# Nanobody variants against a PemK/MazF family toxin

The nanobody covered a surface of strands and loops on a bacterial PemK/MazF family toxin from a type II toxin-antitoxin system. This surface combined nonpolar isoleucine, proline and leucine residues with polar and basic side chains, and extended to the target's N terminus. All structures and binding effects described here were predicted by computation, and none was measured in an experiment.

Target sequence: MGTVPVGWYPKRGEVYIVHLDKPRPAIVLSVDPINKFALDVCVVGITTVEHKKFSMRVPIKKGDGNLNLDCWAKCDQVTTLEKTLLRYPAIGVLSIHTLTKIEEQVKICLGFI

Starting nanobody: QWQLVESGGGLVQAGGSLRLSCTASGFSFSIFSVGWYRQTAGNEREWVALIFVSGSTRYADSVKGRFTISRDNAKNTVYLQMNSLKPEDTAVYYCTALRIREEGIDLEEYWGQGTPVTVSS

Co-folded model of the target and the binder:
């Protein structure tokens, strides 16, 4: 939605509203060289639904990434989408601590460890 | 019944100032991120400024240093102070409020009807 600045690209760890079948929050997970030069980025979705321990979801505390509620990253649902589906501007940036936990859980979900 | 009402728009000479207001009724701004967008005829809306529940602010590069967004939760109102106005700031300015719903992943998003601003040379 709307125009973006010349040279804009989404950055790893930023949180955006993405325009899927309805607007949803998501976290940019692809690395910045991809985010800058490719047409698509990789994201993980955010949900307000909690799962028990040992779930595929990483908790995001209220306020992290400027999120207004406690949320969870859906690390089993890595999605590739066009950058034009991201609503400029980012609504926040996750802390390094939370982003690192998300990265590790995605590795588990994809069978790397 | 919810409502967002923008006010404070008008005609101003380049270099001048205006203060836009956005007041909510039927819901509390205190739990929303609130932003301003602007639109010229035949173009897509352009993001201008955003203020989060925390009070943190963000601005489009085109307005940094000239515009200031602020909130007064007691008055359920958000302001956009626009200084050093330029003809390219001429647009209809829209207020918007956004939050993630407590149940599920849906967004709760409200938009005002807009307030026109004209900056003459």
């Amino acid at each position: 939605m709307g125009t973006v600045p010349v040279g804009w690209y989404p950055k790893r760890g930023e949180v955006y509203i993405v325009h899927l079948d309805k607007p949803r929050p998501a976290i940019v997970l692809s690395v910045d060289p991809i985010n800058k030069f490719a047409l698509d980025v990789c994201v993980v979705g955010i949900t307000t639904v909690e799962h028990k321990k040992f779930s595929m979801r990483v908790p995001i505390k209220k306020g992290d990434g400027n999120l207004n509620l406690d949320c969870w990253a859906k690390c089993d649902q890595v999605t590739t989408l066009e950058k034009t589906l991201l609503r400029y501007p980012a609504i926040g940036v996750l802390s390094i601590h939370t982003l690192t936990k998300i990265e590790e859980q995605v590795k588990i979900c994809l069978g790397f460890i | 019944q919810w409502q967002l009402v923008e006010s404070g728009g008008g005609l101003v000479q380049a270099g001048g100032s205006l203060r836009l207001s956005c007041t909510a009724s039927g819901f509390s701004f205190s739990i929303f991120s609130v932003g301003w967008y602007r639109q010229t005829a035949g173009n897509e809306r352009e993001w201008v400024a955003l203020i989060f529940v925390s009070g943190s602010t963000r601005y489009a590069d085109s307005v940094k240093g000239r515009f200031t967004i602020s909130r007064d939760n007691a008055k359920n109102t958000v302001y956009l102070q626009m200084n050093s106005l330029k003809p390219e700031d001429t647009a209809v300015y829209y207020c918007t409020a956004l939050r993630i719903r407590e149940e599920g992943i849906d967004l709760e998003e409200y938009w005002g009807q807009g307030t026109p601003v004209t900056v003459s040379s």

Residues are numbered sequentially along each chain rather than by an antibody convention. Each mutant was made from and compared with the baseline, the best design up to that point, and a change was carried forward only when it improved the prediction.

## CDR3 and CDR2 side chains at the interface

Glu109Met replaced a CDR3 glutamate that formed a salt bridge with target Arg87. The change was predicted to impair binding severely. The mutant could not be placed reliably on the target, so its contacts were unknown, but a neutral methionine presumably could not make up for the lost charge pair.

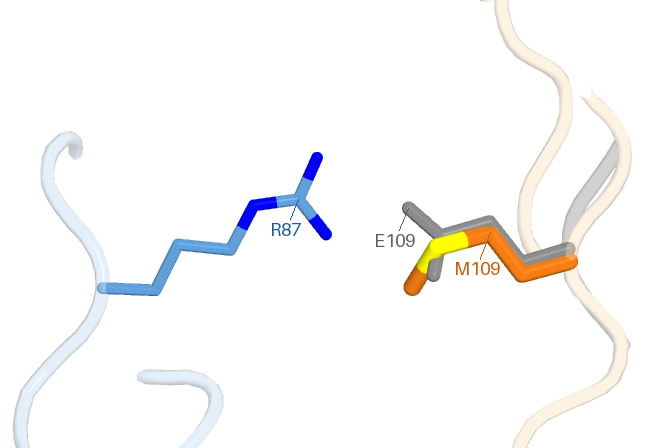
Glu109Met is shown near target Arg87, with the old side chain in gray, the new one in orange and the target in blue. Each close-up shows one of several predicted models, with close polar atoms joined by dashes; the text follows the consensus of the predictions, so the two can differ.

Ile105Lys put a positive charge where the CDR3 isoleucine lay against target Arg24 and Thr47. Expected affinity stayed about the same. The lysine kept the contact with Thr47 and came close to the like charges of target Arg24 and Lys74. Its long aliphatic stem may have stood in for the isoleucine well enough to offset any repulsion.

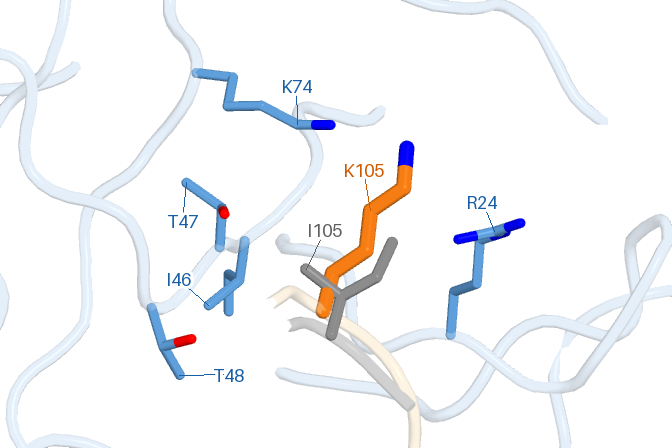
Ile105Lys is shown with target Arg24, Thr47 and Lys74.

In CDR2, Arg58Tyr exchanged an arginine that hydrogen-bonded to the backbone of target Ala90 for an aromatic residue. The modelled interface deteriorated, and no dependable binding geometry emerged. The missing bond or a poor fit of the rigid ring might have contributed, but this mutant alone could not distinguish the two.

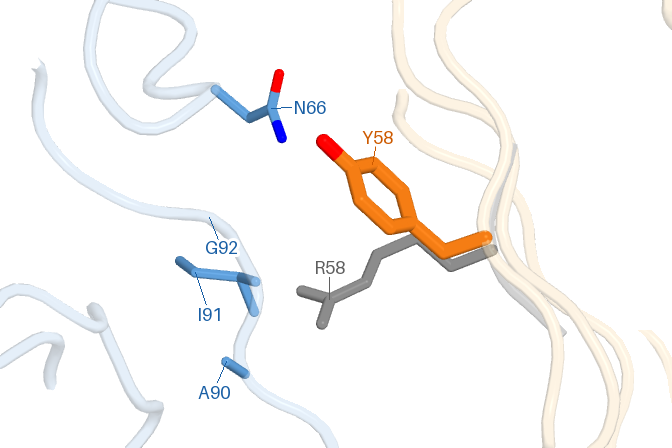
Arg58Tyr is shown beside target Asn66, Ala90 and Ile91.

Glu102Asn shortened and neutralized a CDR3 side chain that rested on target Leu69. Predicted binding was essentially unchanged. The asparagine only grazed target Thr48 and Leu69, which suggested that neither the charge nor the packing of the glutamate contributed much.

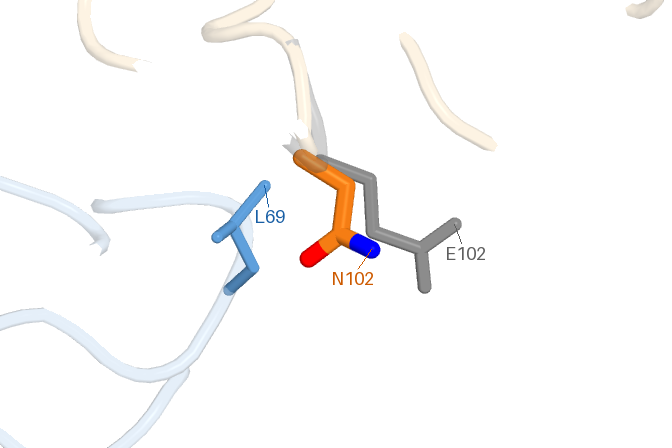
Glu102Asn is shown next to target Leu69.

Arg99Gln removed the charge from a CDR3 residue that had only a marginal contact with target Asn68. This change was expected to reduce affinity sharply, and the mutant's position on the target was uncertain. So slight a contact did not explain the result. The arginine may instead have helped to hold CDR3 in shape.

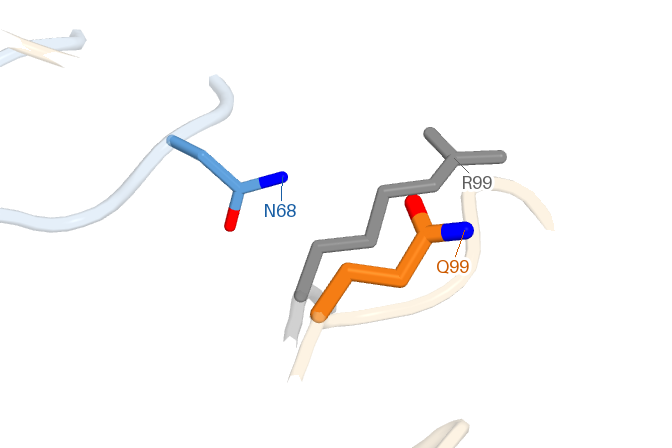
Arg99Gln is shown with target Asn68.

Glu109Tyr offered target Arg87 an aromatic ring and a hydroxyl in place of its salt-bridge partner in CDR3. The modelled interface deteriorated greatly, and no trustworthy complex was obtained. Since neither methionine nor tyrosine could substitute, the negative charge was probably what mattered at this position.

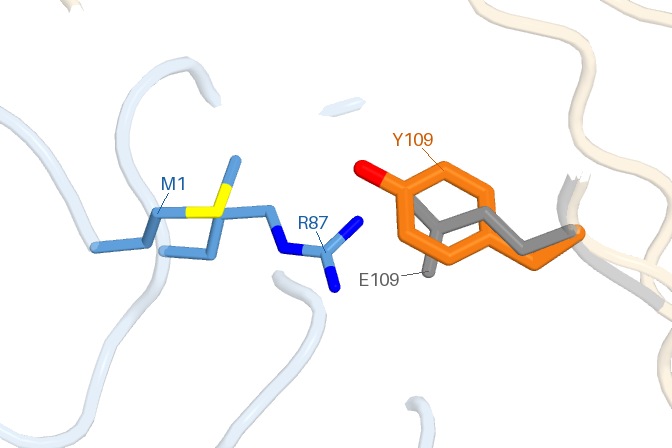
Glu109Tyr is overlaid on the baseline's pose, with target Met1 and Arg87.

Leu107Arg introduced a charged side chain where the CDR3 leucine sat against target Ile17 and Pro23. It was predicted to impair binding strongly. Although the new contacts could not be assigned with confidence, the likely cause was the cost of taking a guanidinium group out of water and onto a nonpolar patch, close to target Arg87.

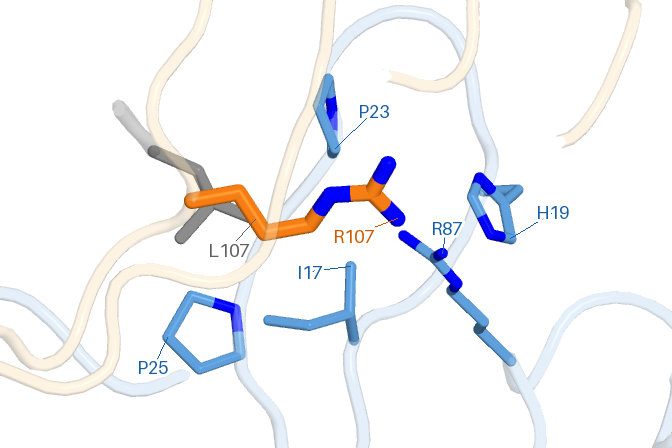
Leu107Arg is shown among target Ile17, Pro23, Pro25 and Arg87.

Arg58Leu placed an aliphatic residue at the CDR2 position that bonded to the backbone of target Ala90. The modelled interface was about as good as before. Leucine made only light contact with Ala90 and has no side-chain donor, so the hydrogen bond appeared dispensable. The earlier result with tyrosine therefore more likely reflected the size or shape of its ring.

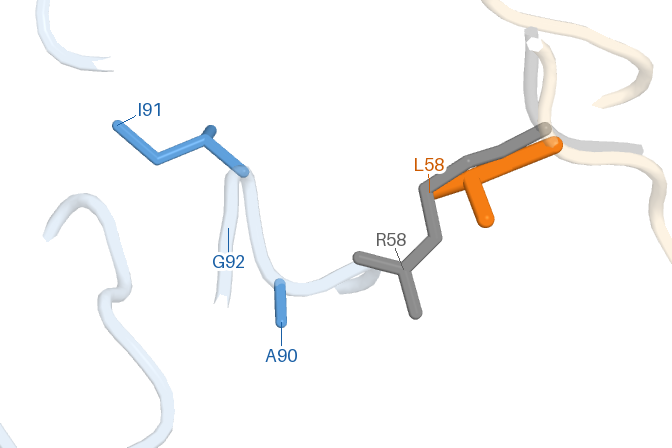
Arg58Leu is shown alongside target Ala90, Ile91 and Gly92.

## The target strands around Ile17 and Pro25

Leu98Tyr enlarged a CDR3 residue that only just reached target Ile17. The change was predicted to improve binding, and this mutant replaced the starting design as the baseline. The ring packed against target Ile17 and Ile91, probably filling space that leucine had left open. Elsewhere, binder Tyr37 gained a hydrogen bond to the backbone of target Tyr88, the backbone of binder Glu44 bonded to target Thr3, and binder Ile100 met target Leu67. The salt bridge between binder Asp106 and target Lys22 was lost, so the net benefit may have involved a wider adjustment of the interface.

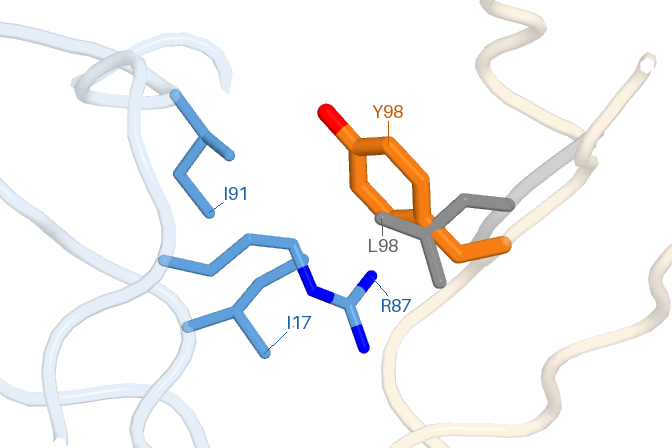
Leu98Tyr is shown with target Ile17, Arg87 and Ile91.

Leu107Ile moved the branch point of a CDR3 residue that contacted target Ile17 and Pro23 and, in this baseline, shared a main-chain hydrogen bond with Pro23. The modelled interface improved, and the change was kept. Isoleucine preserved those interactions and also reached target Arg24 and Pro25. Its branching near the backbone may have suited an extended conformation along the target strand while keeping the nonpolar character that arginine lacked.

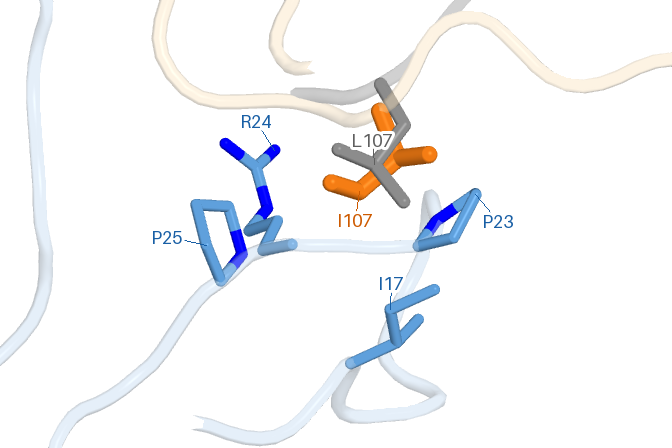
Leu107Ile is shown against target Ile17, Pro23, Arg24 and Pro25.

Ile100Thr put a smaller, polar residue where the CDR3 isoleucine touched target Pro25 and Leu67 and bonded through its backbone to target Asn68. The substitution was expected to reduce affinity. Threonine retained the backbone bond and added a side-chain hydrogen bond to Asn68, but no longer packed against Pro25 or Leu67. The polar contact apparently did not repay the loss of nonpolar burial.

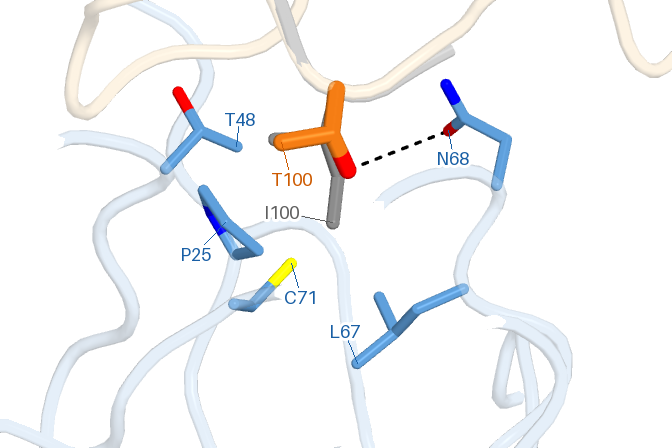
Ile100Thr is shown near target Pro25, Leu67 and Asn68.

Ile100Leu presented the same target residues, Pro25, Leu67 and Asn68, with an isomer of the original side chain. This change was expected to enhance affinity and entered the baseline. Leucine kept the existing interactions and extended its packing to target Thr48, Asn68, Leu69 and Cys71, while binder Arg58 regained its bond to the backbone of target Ala90. Taken with the threonine mutant, the result suggested a pocket that favored a nonpolar group branching farther from the main chain.

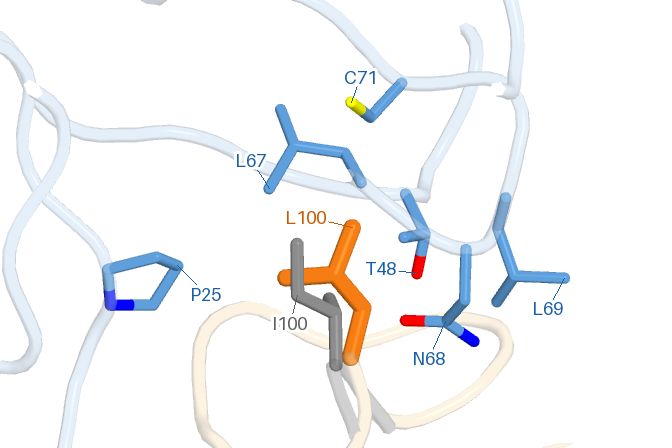
Ile100Leu is shown among target Pro25, Thr48, Leu67, Asn68, Leu69 and Cys71.

## The middle of CDR3 and the edge of CDR2

Gly104Leu added a side chain to a CDR3 glycine whose backbone hydrogen-bonded to target Thr47 and Thr48. A large deterioration of the modelled interface followed. The bonds to Thr48 persisted, but the one to Thr47 disappeared, as did that between binder Glu44 and the backbone of target Gly2. Glycine probably allowed a close approach or a backbone turn that leucine could not easily adopt.

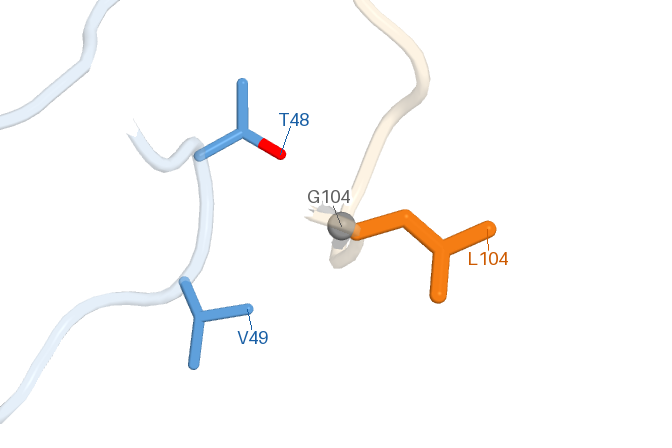
Gly104Leu is shown beside target Thr48 and Val49.

Asp106Tyr replaced a CDR3 aspartate that leaned on target Lys22. The change was predicted to impair binding, even though tyrosine maintained that contact and both packed against and hydrogen-bonded to target Arg24. The backbone of binder Glu102 also gained a bond to target Thr48, whereas binder Arg58 lost its bond to target Ala90. A negative charge near these basic target residues may have been worth more than the added contacts, even without a direct salt bridge.

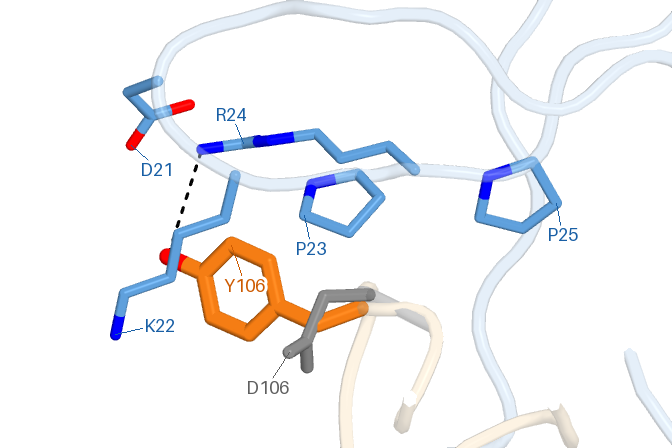
Asp106Tyr is shown with the target segment from Asp21 to Pro25.

Ser54Thr added a methyl group to a CDR2 residue that had no persistent contact with the target. It made no appreciable difference to predicted binding. Threonine likewise found no steady partner, consistent with a position outside the working interface.

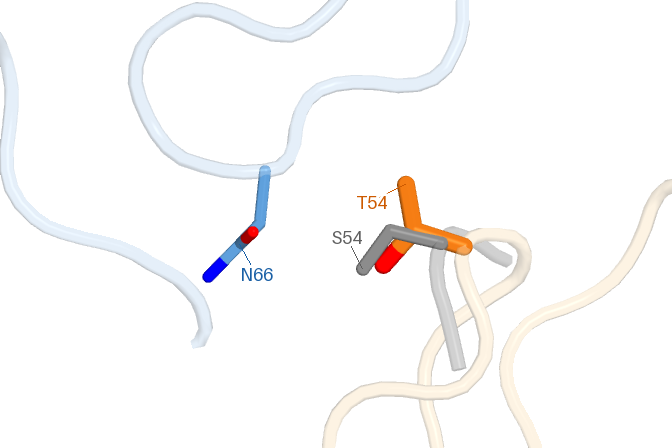
Ser54Thr is shown with target Asn66.

Glu103Gly removed the side chain of a CDR3 residue that bonded to target Thr48 through its backbone. The modelled interface neither improved nor deteriorated noticeably. Glycine made the same bond, so the main chain seemed to supply what was useful here.

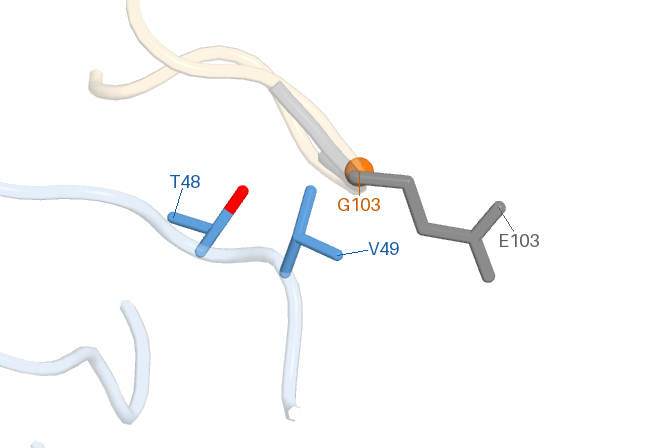
Glu103Gly is shown near target Thr48 and Val49.

Ile105Ser substituted a small hydroxyl-bearing residue for the CDR3 isoleucine that contacted target Arg24 and Thr47. It was predicted to improve binding and was carried forward. Serine stayed against Thr47 and formed a hydrogen bond with it, and its backbone bonded to Arg24, although binder Glu102 lost its packing against target Leu69. This polar part of the target appeared to suit a compact hydrogen-bonding group better than either isoleucine or lysine.

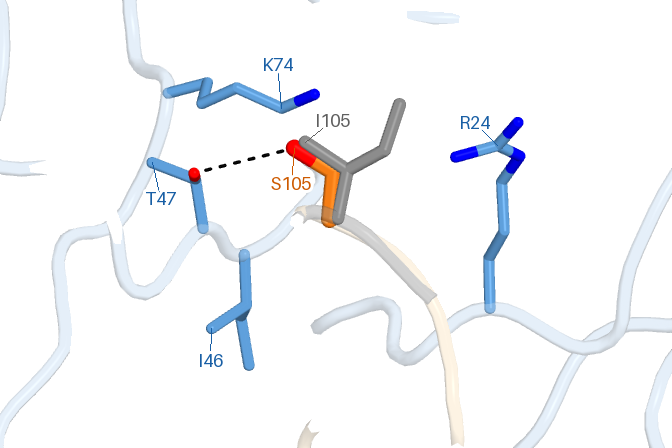
Ile105Ser is shown among target Arg24, Ile46, Thr47 and Lys74.

## CDR1 and the base of CDR3

Ile31Asn made a CDR1 residue polar where it brushed target Asn68. Expected affinity remained similar to that of the baseline. The asparagine's contact with Asn68 was equally faint, suggesting that the position was too peripheral for this difference in chemistry to matter.

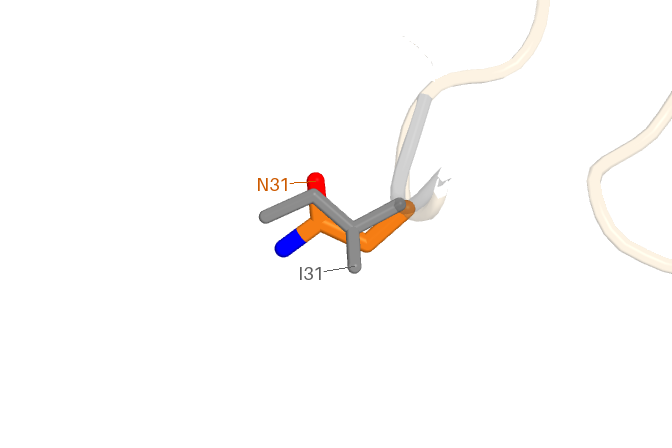
Ile31Asn is shown in close-up on the nanobody.

Tyr98Phe took the hydroxyl off the CDR3 ring that lay against target Ile17 and Ile91. Predicted binding was little affected, and the baseline retained tyrosine. Phenylalanine kept both contacts, and binder Leu50 came to rest against target Pro89. The advantage over leucine at position 98 thus probably came from the aromatic ring, with little help from the hydroxyl.

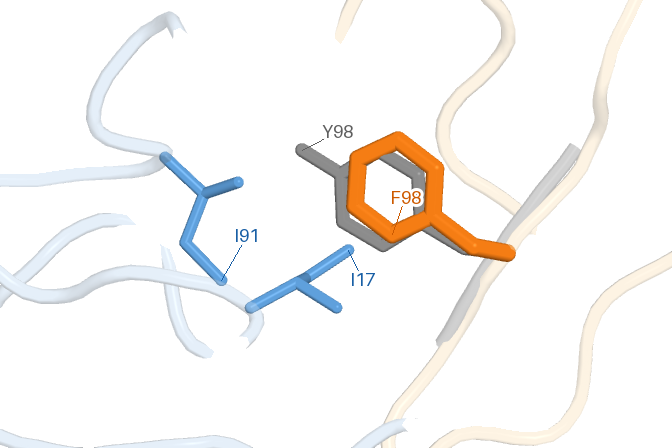
Tyr98Phe is shown against target Ile17 and Ile91.

## The interface as a whole

The best design in the series was Leu98Tyr/Ile100Leu/Ile105Ser/Leu107Ile. Together, these CDR3 changes were predicted to improve binding greatly over the starting nanobody, and the interface was modelled with confidence.

Final nanobody: QWQLVESGGGLVQAGGSLRLSCTASGFSFSIFSVGWYRQTAGNEREWVALIFVSGSTRYADSVKGRFTISRDNAKNTVYLQMNSLKPEDTAVYYCTAYRLREEGSDIEEYWGQGTPVTVSS

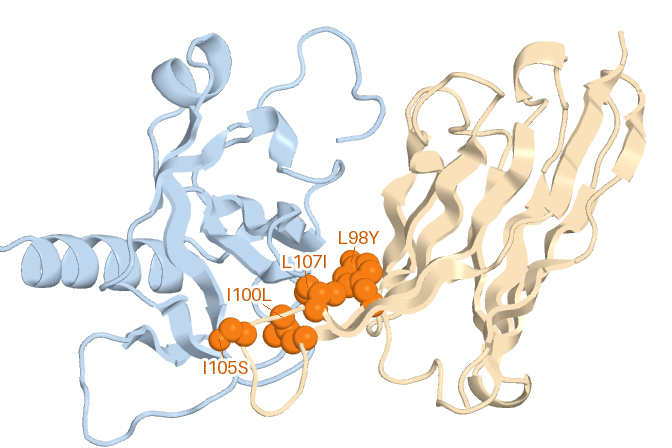
The final complex is shown with the target in pale blue, the nanobody in pale orange and the side chains that differ from the start as orange spheres.

The predictions favored a binder whose CDR3 fitted nonpolar side chains closely to the target. This meant an aromatic ring at position 98 over target Ile17 and Ile91, leucine at 100 among target Pro25, Leu67, Leu69 and Cys71, and isoleucine at 107 against target Ile17 and the strand from Pro23 to Pro25. Around this core, they favored glycine at 104 and serine at 105 for hydrogen bonds to target Arg24, Thr47 and Thr48, aspartate at 106 beside target Lys22, and glutamate at 109 paired with target Arg87. Binder Arg99 was also preferred to glutamine, for reasons its contacts did not reveal. The nanobody's framework residues Tyr37, Glu44, Arg45 and Trp47 and its CDR2 residue Phe52 supplied further contacts but were not varied.

The computed results argued most strongly against neutralizing binder positions 99 or 109, placing a positive charge at 107, or adding bulk at 104. They also disfavored a small polar residue at 100 and tyrosine at 58 or 106. Positions 31, 54, 102 and 103 tolerated the changes tried, and appeared the safest places to vary the nanobody without altering its predicted affinity.